The target is fructose PTS transporter subunit IIA from Actinomycetota, or possibly one domain of it.

Target sequence: MTELVTTELVDLDLAPTDRRAAVRSLAERLRVAGRVTDLERFLADVEDREAQMSTGLPGGIGIPHCRSEAVTVPTLAIGRSAQGVDFGADDGPARLIFLIAAPEGGAADHLTVLAALARRLMRAEFTKTLLNATDPAAVAAYVGAEVAS

Starting sequence of the minibinder: KKREKIFERILEKLIRLIEKLFKKDEKEIERELEFLRKNFRSPSDYKFFKAVLKEMKKDLKDMGDEKKERALSYYLEKIFIAVIKQFIRQQRQ

Predicted starting complex, target first:
């Protein structure tokens, strides 16, 4: 079983403040880990999705996502940005960014990940834990366990 | 916890809606839509939801089966985002 999120897919000091650059930085982690096979195609698919409706959520959260032929398994990269990255939310920039990727073919694969994540995002403790975290491995384990259940 | 259970039921019905759109079961689709309509709290979110569904129904009518899966995924994602925004907004207030 390929894990949804691993240590290498977590960036607790995400540097770019431009949305496209922030997504590219997280997507590069997906590419290095073998989750994305064609970075530029994946980025175009994410941007196409974002152009339809921005993915900023209340409370400093961004959930850029797509289905793409460039994705090998359902996967999640996590970024934390101290300065924030604008994903179009009414209440300001995102400090936590969840890049959700799924292969083509499965009708609900990315929706299943999105739904599981959304249940946890309704809990302030979940986002507070991630905002205070210092260890990417602990974040990967925590998010992986929370989303899998 | 009451909010969390309602949220889970809405997500379950959205997944079921995907399944029923593939099968073109009009009665089942209408039942799931009625549940979703009753559970929106923001008029703008509901208006957006209705617009997405209307566009989706129009597009699906003219599509072949191969294109429908991708189109359904995109429209249902839009609906998911609207529902998620609503529930997180309520949680944060």
């Amino acid at each position: 079983m390929t894990e949804l999120v691993t240590t290498e897919l977590v960036d607790l000091d995400l540097a770019p403040t431009d949305r496209r650059a922030a997504v590219r930085s997280l997507a590069e982690r997906l590419r290095v880990a073998g989750r994305v096979t064609d970075l530029e195609r994946f980025l175009a698919d994410v941007e196409d999705r974002e152009a339809q409706m921005s993915t900023g959520l209340p409370g400093g959260i961004g959930i850029p996502h797509c289905r793409s032929e460039a994705v090998t398994v359902p996967t999640l990269a996590i970024g934390r940005s101290a300065q924030g990255v604008d994903f179009g939310a009414d209440d300001g920039p995102a400090r936590l960014i969840f890049l959700i990727a799924a292969p083509e073919g499965g009708a609900a694969d990315h929706l299943t990940v999105l739904a599981a994540l959304a249940r946890r995002l309704m809990r302030a403790e979940f986002t507070k834990t991630l905002l205070n975290a210092t260890d990417p491995a602990a974040v990967a384990a925590y998010v992986g366990a929370e989303v899998a259940s | 916890k009451k909010r969390e259970k309602i949220f889970e039921r809405i997500l379950e019905k959205l997944i079921r809606l995907i399944e029923k759109l593939f099968k073109k079961d009009e009665k089942e689709i209408e039942r799931e839509l009625e549940f979703l309509r009753k559970n929106f709290r923001s008029p703008s979110d509901y208006k957006f939801f209705k617009a997405v569904l209307k566009e989706m129904k129009k597009d699906l009518k003219d599509m072949g089966d191969e294109k429908k899966e991708r189109a359904l995924s995109y429209y249902l994602e839009k609906i998911f985002i609207a529902v998620i925004k609503q529930f997180i907004r309520q949680q944060r207030q």

All structures and outcomes here are computed rather than measured, with each design judged at its predicted binding interface.

The first candidate carries R89M and Q91M, both in the binder's helix 4, and their predicted effect on binding is neutral. The starting design has no reliable placement on the target, so there are no earlier contacts to compare. In the mutant, Met89 rests against the target's Pro58 and Met91 against the target's Met122. Methionine is flexible and nonpolar, which suits such neighbors, but these contacts bring no overall gain. The starting design remains the current lead.

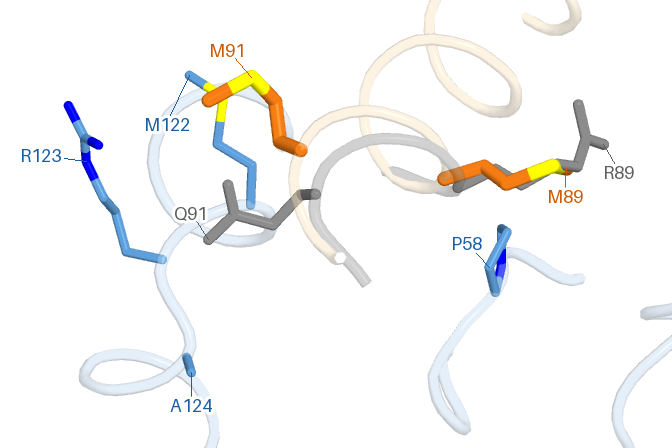
R89M and Q91M near the target's Pro58 and Met122, with old side chains in gray, new ones in orange and target residues in blue. Here and below, any dashes link polar atoms that lie close in one sampled model; only those that persist from model to model count as bonds in the text.

Next come R3I, E8K and L11V, all in helix 1. What they are predicted to do to binding is leave it as is. They remove a positive charge, reverse a negative one and shorten a nonpolar side chain, yet the binder's position on the target is as uncertain afterward as before. No contact can be interpreted, and the mutations are dropped.

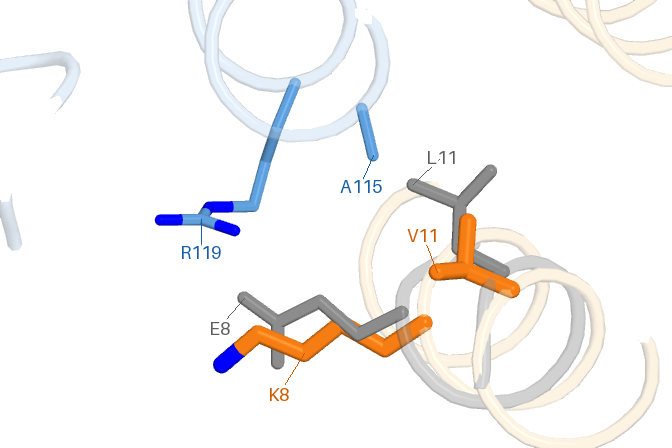
E8K and L11V with the target's Ala115 and Arg119.

The E4L, F7L double mutant, also altered in helix 1, is expected to bind the target less avidly than the current lead. It gives up an acid and an aromatic ring for leucines. Neither design docks convincingly, so contacts cannot explain the decline, and the starting design stays.

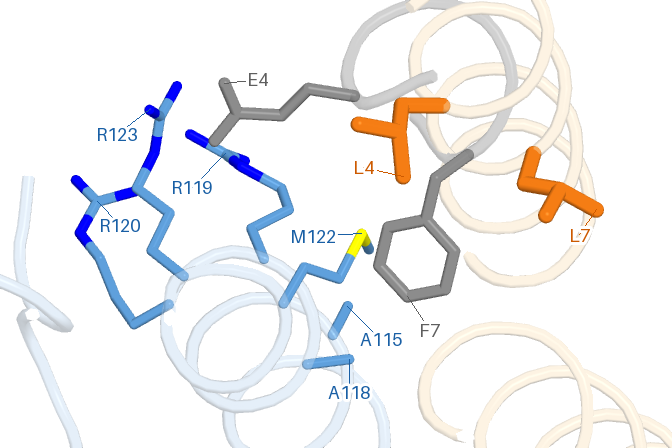
E4L and F7L with the target's Ala118, Arg119, Met122 and Arg123.

The modelled effect of R3F in helix 1, together with L76E and R89A in helix 4, is detrimental. Again no dependable complex emerges. Putting a charge in place of a leucine can disturb a helical bundle's own packing, but that is only a possibility here. The candidate is set aside.

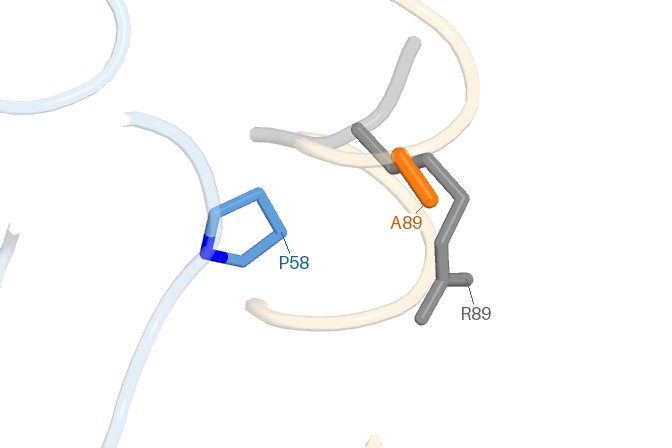
R89A beside the target's Pro58.

The next candidate pairs E8D in helix 1 with E77D in helix 4, and it is predicted to strengthen binding. The binder now takes up a well-defined position. Its Asp8 lies against the target's Arg119 and forms a salt bridge with it. Its Asp77 sits against the target's Arg49 and His65, making a salt bridge to the arginine and a hydrogen bond to the histidine.

Both mutations keep the negative charge and shorten the side chain by one methylene group. A plausible reading is that a shorter, less mobile acid meets these partners more precisely, although we cannot tell which mutation matters more. This candidate becomes the current lead.

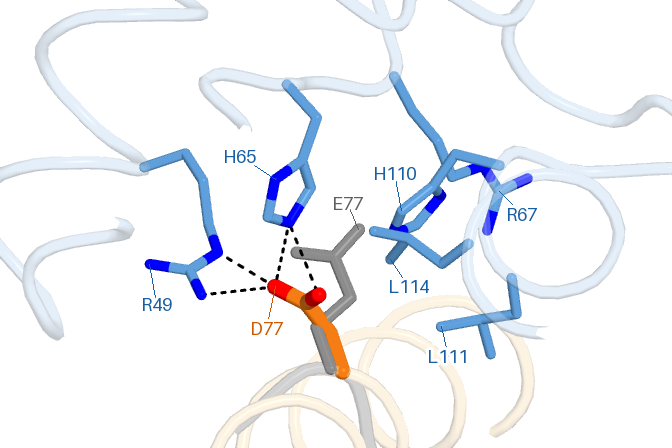
E77D among the target's Arg49, His65, His110 and Leu111.

With E4K in helix 1 and F80L in helix 4, the mutant should, by prediction, bind about as well as the current lead. The binder's Glu4 lies against the target's Met122 and pairs with the target's Arg123, whereas Lys4, now of like charge, only grazes that arginine. At binder position 80, phenylalanine contacts the target's Leu111, while leucine reaches Leu114 and Ala115 instead.

The changes spread further. The binder's Asp8 loses the target's Arg119, salt bridge included, and its Ile81 loses Leu114. In exchange, the binder's Leu11 meets Arg119 and its Ile18 meets the target's Ala108 and Leu111. Gains and losses appear to cancel, and neither mutation is kept.

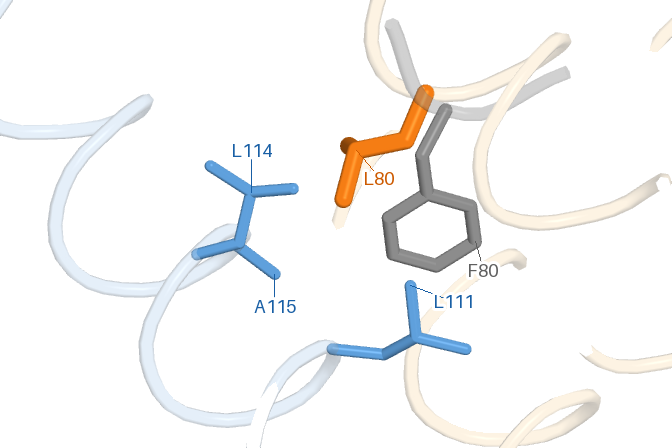
F80L with the target's Leu111, Leu114 and Ala115.

The computed effect of E4P in helix 1 and S73A in helix 4 is unfavorable. In the current lead, the binder's Glu4 engages the target's Met122 and Arg123, and its Ser73 hydrogen-bonds to the target's Arg67. The mutant no longer has a trustworthy placement at all. Proline removes the charge and can distort a helix, while alanine lacks serine's hydroxyl. Either could contribute, and both are discarded.

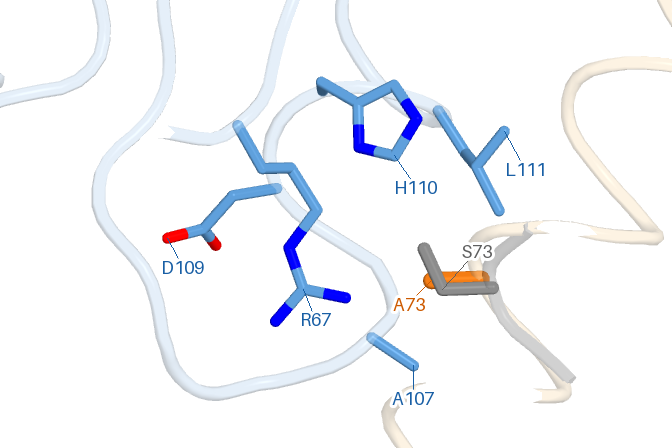
S73A near the target's Arg67, Asp109 and His110.

What D77T and F87L, both in helix 4, do to predicted binding is weaken it. The binder's Asp77 ties into the target's Arg49 and His65, and its Phe87 lies on the target's Met122. After the mutations the docking becomes uncertain. Threonine is uncharged and branches close to the backbone, so it may fail to reach aspartate's partners, and leucine offers methionine less surface than a ring does. The blame cannot be divided, and the current lead stands.

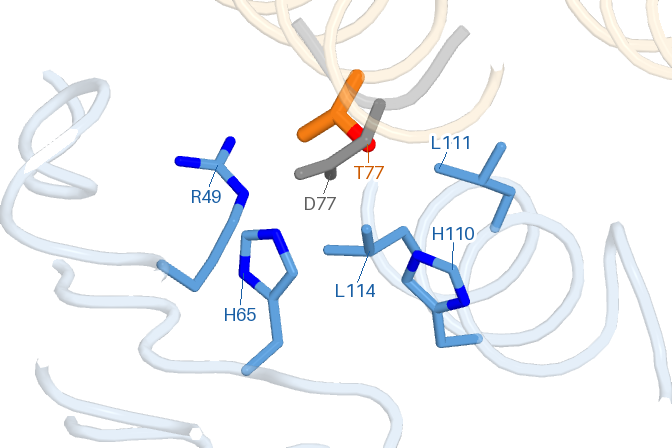
D77T with the target's Arg49, His65 and His110.

The F80Y, I81V mutant, altered at adjacent positions in helix 4, is predicted to bind more avidly than the current lead. The binder's Tyr80 keeps the contact that phenylalanine makes with the target's Leu111. Its Ile81 touches the target's Met53, His65 and Leu114, whereas the smaller Val81 touches only Met53. Further along the helix, the binder's Ile88 gains the target's Leu121.

A design can thus improve while a mutated residue loses contacts. Perhaps valine lets the helix settle more comfortably, though tyrosine's share is not separable. Both mutations are carried forward.

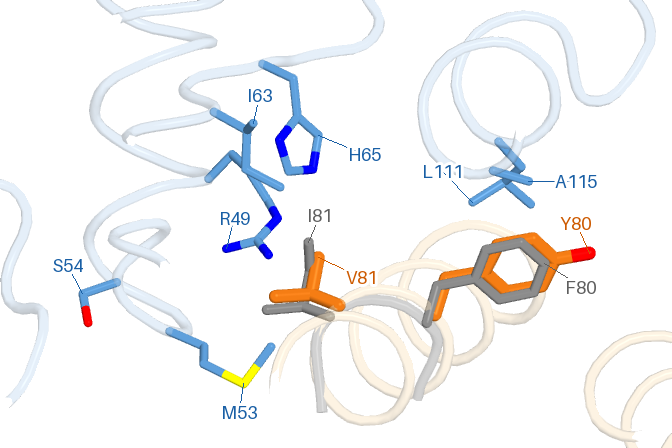
F80Y and I81V with the target's Met53, His65, Leu111 and Ala115.

The next candidate combines I29V and F35E in helix 2 with I88L in helix 4, and the predicted effect is favorable. Binder positions 29 and 35 make no lasting contact with the target before or after. Ile88 sits among the target's Leu57, Pro58 and Leu121, and Leu88 keeps all of these while adding Met122. Leucine branches farther from the backbone than isoleucine and may fill this nonpolar patch better. That is the visible change, but an indirect effect from helix 2 remains possible. All three mutations enter the current lead.

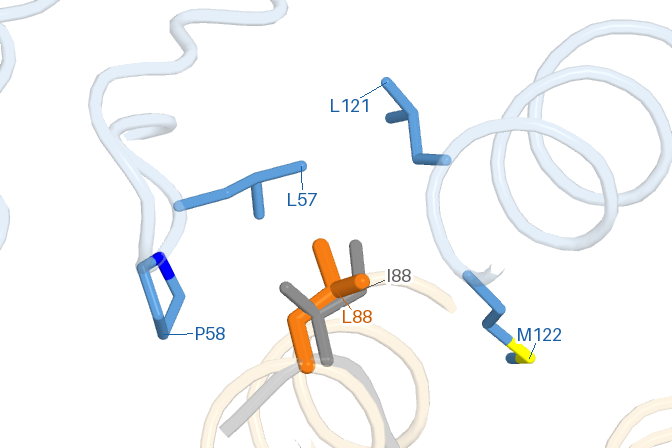
I88L with the target's Leu57, Pro58, Leu121 and Met122.

K67E, S73A and K78L, all in helix 4, are computed to weaken binding. Binder position 67 stays clear of the target with either charge. Ala73 still touches the target's Arg67 but cannot make serine's hydrogen bond, and Leu78 contacts the target's Met53 just as lysine does. The binder's Ile84 also slips off the target's Leu114. The lost hydrogen bond and looser packing may both matter, and the candidate is rejected.

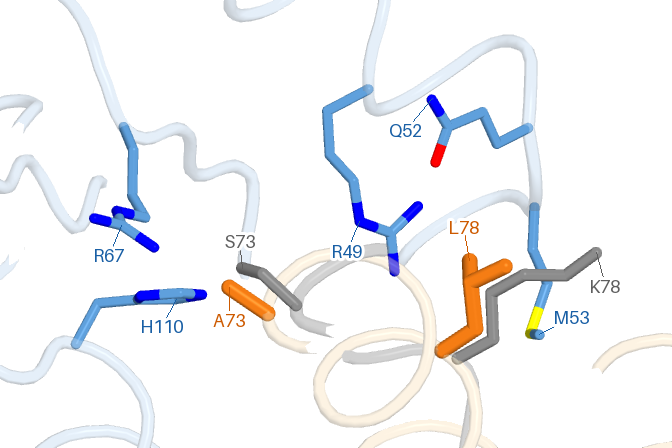
S73A and K78L with the target's Gln52, Met53 and Arg67.

The D77N, Y80H mutant, again in helix 4, is expected to hold the target more tightly than the current lead. Asparagine at binder position 77 gives up the salt bridge to the target's Arg49 but still lies against that residue. It keeps the hydrogen bond to the target's His65, adds one to His110 and now touches Leu111. The binder's Tyr80, which in the current lead contacts the target's Leu111 and Ala115, gives way to a histidine that touches only Leu111. The binder also loses the hydrogen bond from its Ser73 to the target's Arg67 and the contact from its Leu76 to Leu111.

Position 77 can evidently do without a charge in this setting. The smaller ring at 80 may let it nestle against the target's histidines, though no single mutant tests this. The pair is retained.

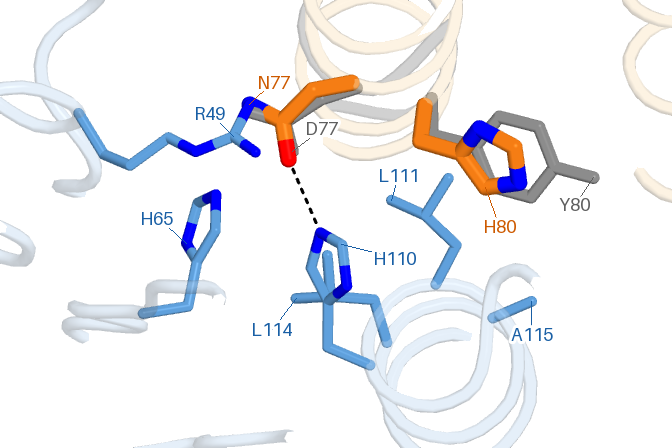
D77N and Y80H with the target's Arg49, His65, His110 and Leu111.

The modelled effect of N77D, Q91L and R92Q, all in helix 4, is favorable. Back at binder position 77, aspartate keeps the hydrogen bonds to the target's His65 and His110 and the contact with Leu111, and it restores the salt bridge to Arg49. The binder's Leu91 stays on the target's Met122, though without glutamine's hydrogen bond to that residue's backbone. The binder's Gln92 stays on the target's Pro58 but gives up arginine's contact with Gly59 and its salt bridge to the target's Asp91.

Aspartate now seems to combine the advantages of both earlier arrangements, and leucine is a natural partner for methionine. Since the mutations arrive together, this does not establish that aspartate alone beats asparagine. The candidate becomes the current lead.

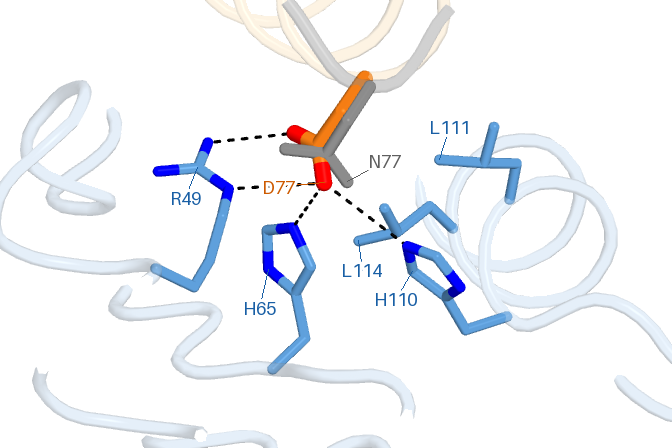
N77D with the target's Arg49, His65, His110 and Leu111.

What R70S and K78L in helix 4 are predicted to do to binding is weaken it. Binder position 70 has no persistent target contact in either form, and position 78 touches the target's Met53 as lysine or leucine, so the contacts leave the result unexplained. K78L has now appeared in two weaker candidates, never alone. Lysine's long carbon chain may already supply the packing that Met53 needs. Neither mutation is adopted.

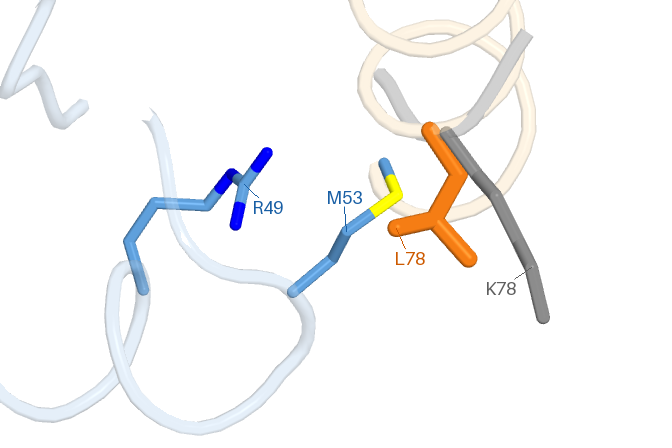
K78L beside the target's Arg49 and Met53.

With I15F in helix 1 and R70S and L76V in helix 4, the mutant is predicted to bind far less avidly than the current lead. Binder positions 15 and 70 lack steady target contacts before and after, and Val76 actually sits more firmly on the target's Leu111 than the glancing Leu76 does. Nothing in these contacts accounts for so large a drop. A bulky phenylalanine, or a valine less suited to helices, might upset the binder's own fold, and R70S is shared with the previous candidate. The current lead is unchanged.

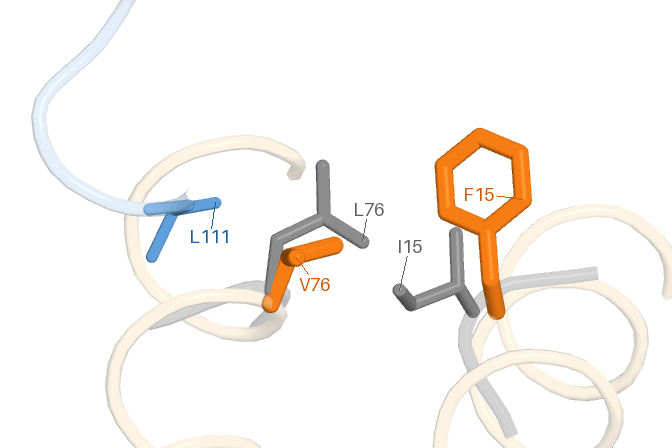
I15F and L76V, with the target's Leu111.

The computed effect of R3L in helix 1 and S73A in helix 4 is neutral. The binder's Leu3 rests on the target's Met122 as Arg3 does, which suggests that this contact needs only a nonpolar stretch of side chain. The binder's Ser73 has by now lost its hydrogen bond, and neither it nor alanine holds any target residue. That may be why S73A is tolerated here, although it appears in weaker candidates while the bond exists. The mutations are not kept.

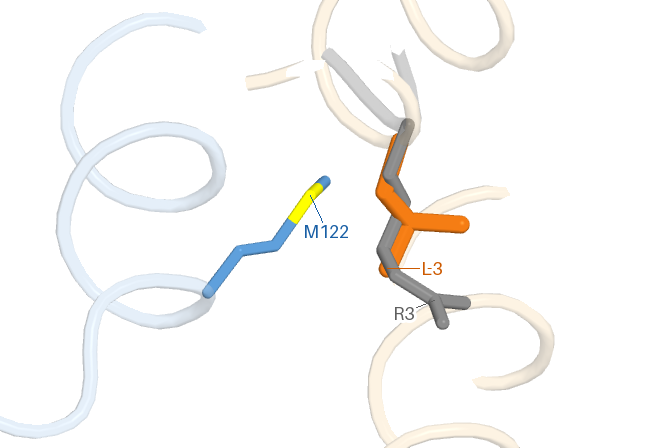
R3L beside the target's Met122.

R31K in helix 2 and I84L in helix 4 are expected to weaken binding. Binder position 31 makes no stable target contact either way. The binder's Ile84 spans the target's Leu57, Leu114 and Ala118, while Leu84 misses Leu114. The binder's His80 picks up that leucine, but its Phe7 loses the target's Arg119. Isoleucine's shape probably fits this spot better, with the caveat that R31K comes along too. Compare position 88, where the same swap accompanies a gain: isomers need not be interchangeable. The current lead stays.

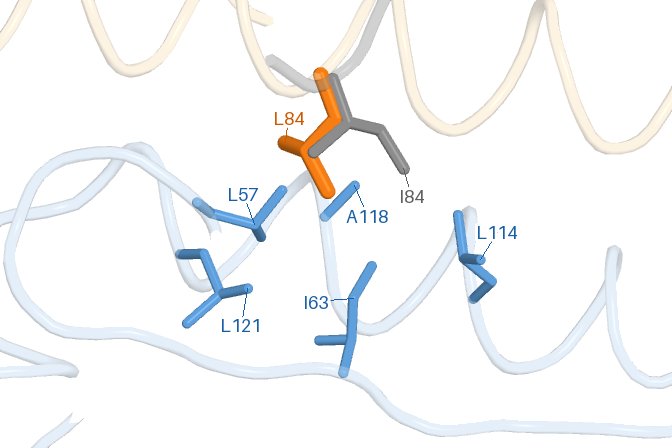
I84L with the target's Leu57, Leu114 and Ala118.

The best design overall is the one produced by N77D, Q91L and R92Q. Relative to the start it carries E8D, I29V, F35E, E77D, F80H, I81V, I88L, Q91L and R92Q. It has a confidently modelled interface and is predicted to bind far better than the starting design.

Final sequence: KKREKIFDRILEKLIRLIEKLFKKDEKEVERELEELRKNFRSPSDYKFFKAVLKEMKKDLKDMGDEKKERALSYYLDKIHVAVIKQFLRQLQQ

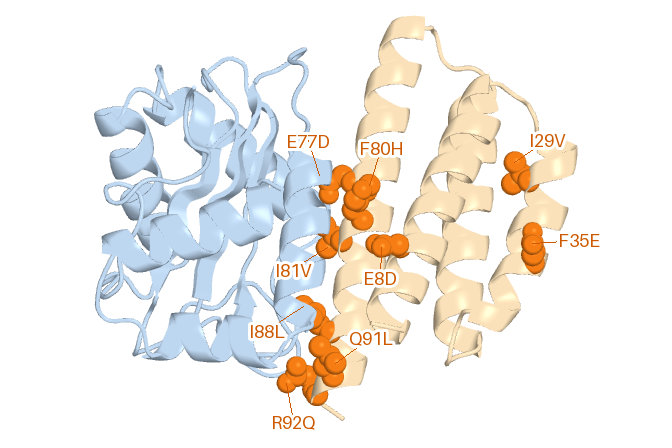
The whole final complex, with the target in pale blue, the binder in pale orange and side chains that differ from the start as orange spheres.

The predictions favor a binder that lays helix 4 along the target's nonpolar surface and anchors it with a short polar residue. That anchor is binder position 77, where aspartate pairs with the target's Arg49 and hydrogen-bonds to His65 and His110, and where asparagine also serves. Beside it, the favored design has a compact ring at 80 against the target's Leu111 and a small valine at 81 against Met53. The binder's Tyr74 rests on the target's Gln52, its Lys78 on Met53, and its Lys85 on Leu57 and Pro58 while hydrogen-bonding to the backbone of Ser54.

The nonpolar core favors isoleucine at binder position 84, facing the target's Leu57, Leu114 and Ala118, and leucine at 88, facing Leu57, Pro58, Leu121 and Met122. The binder's Phe87 and Leu91 also cover Met122, and its Gln92 meets Pro58. Helix 1 adds Arg3 and Phe7 against the same methionine, with acids at 4 and 8 for the target's Arg123 and Arg119.

Judging from combined mutations, the predictions argue against proline at binder position 4, threonine at 77, and leucine at 7, 78, 84 or 87. They also counsel care at positions such as 15, 70 and 76, which have little or no contact with the target yet are mutated together in a candidate with a large predicted loss.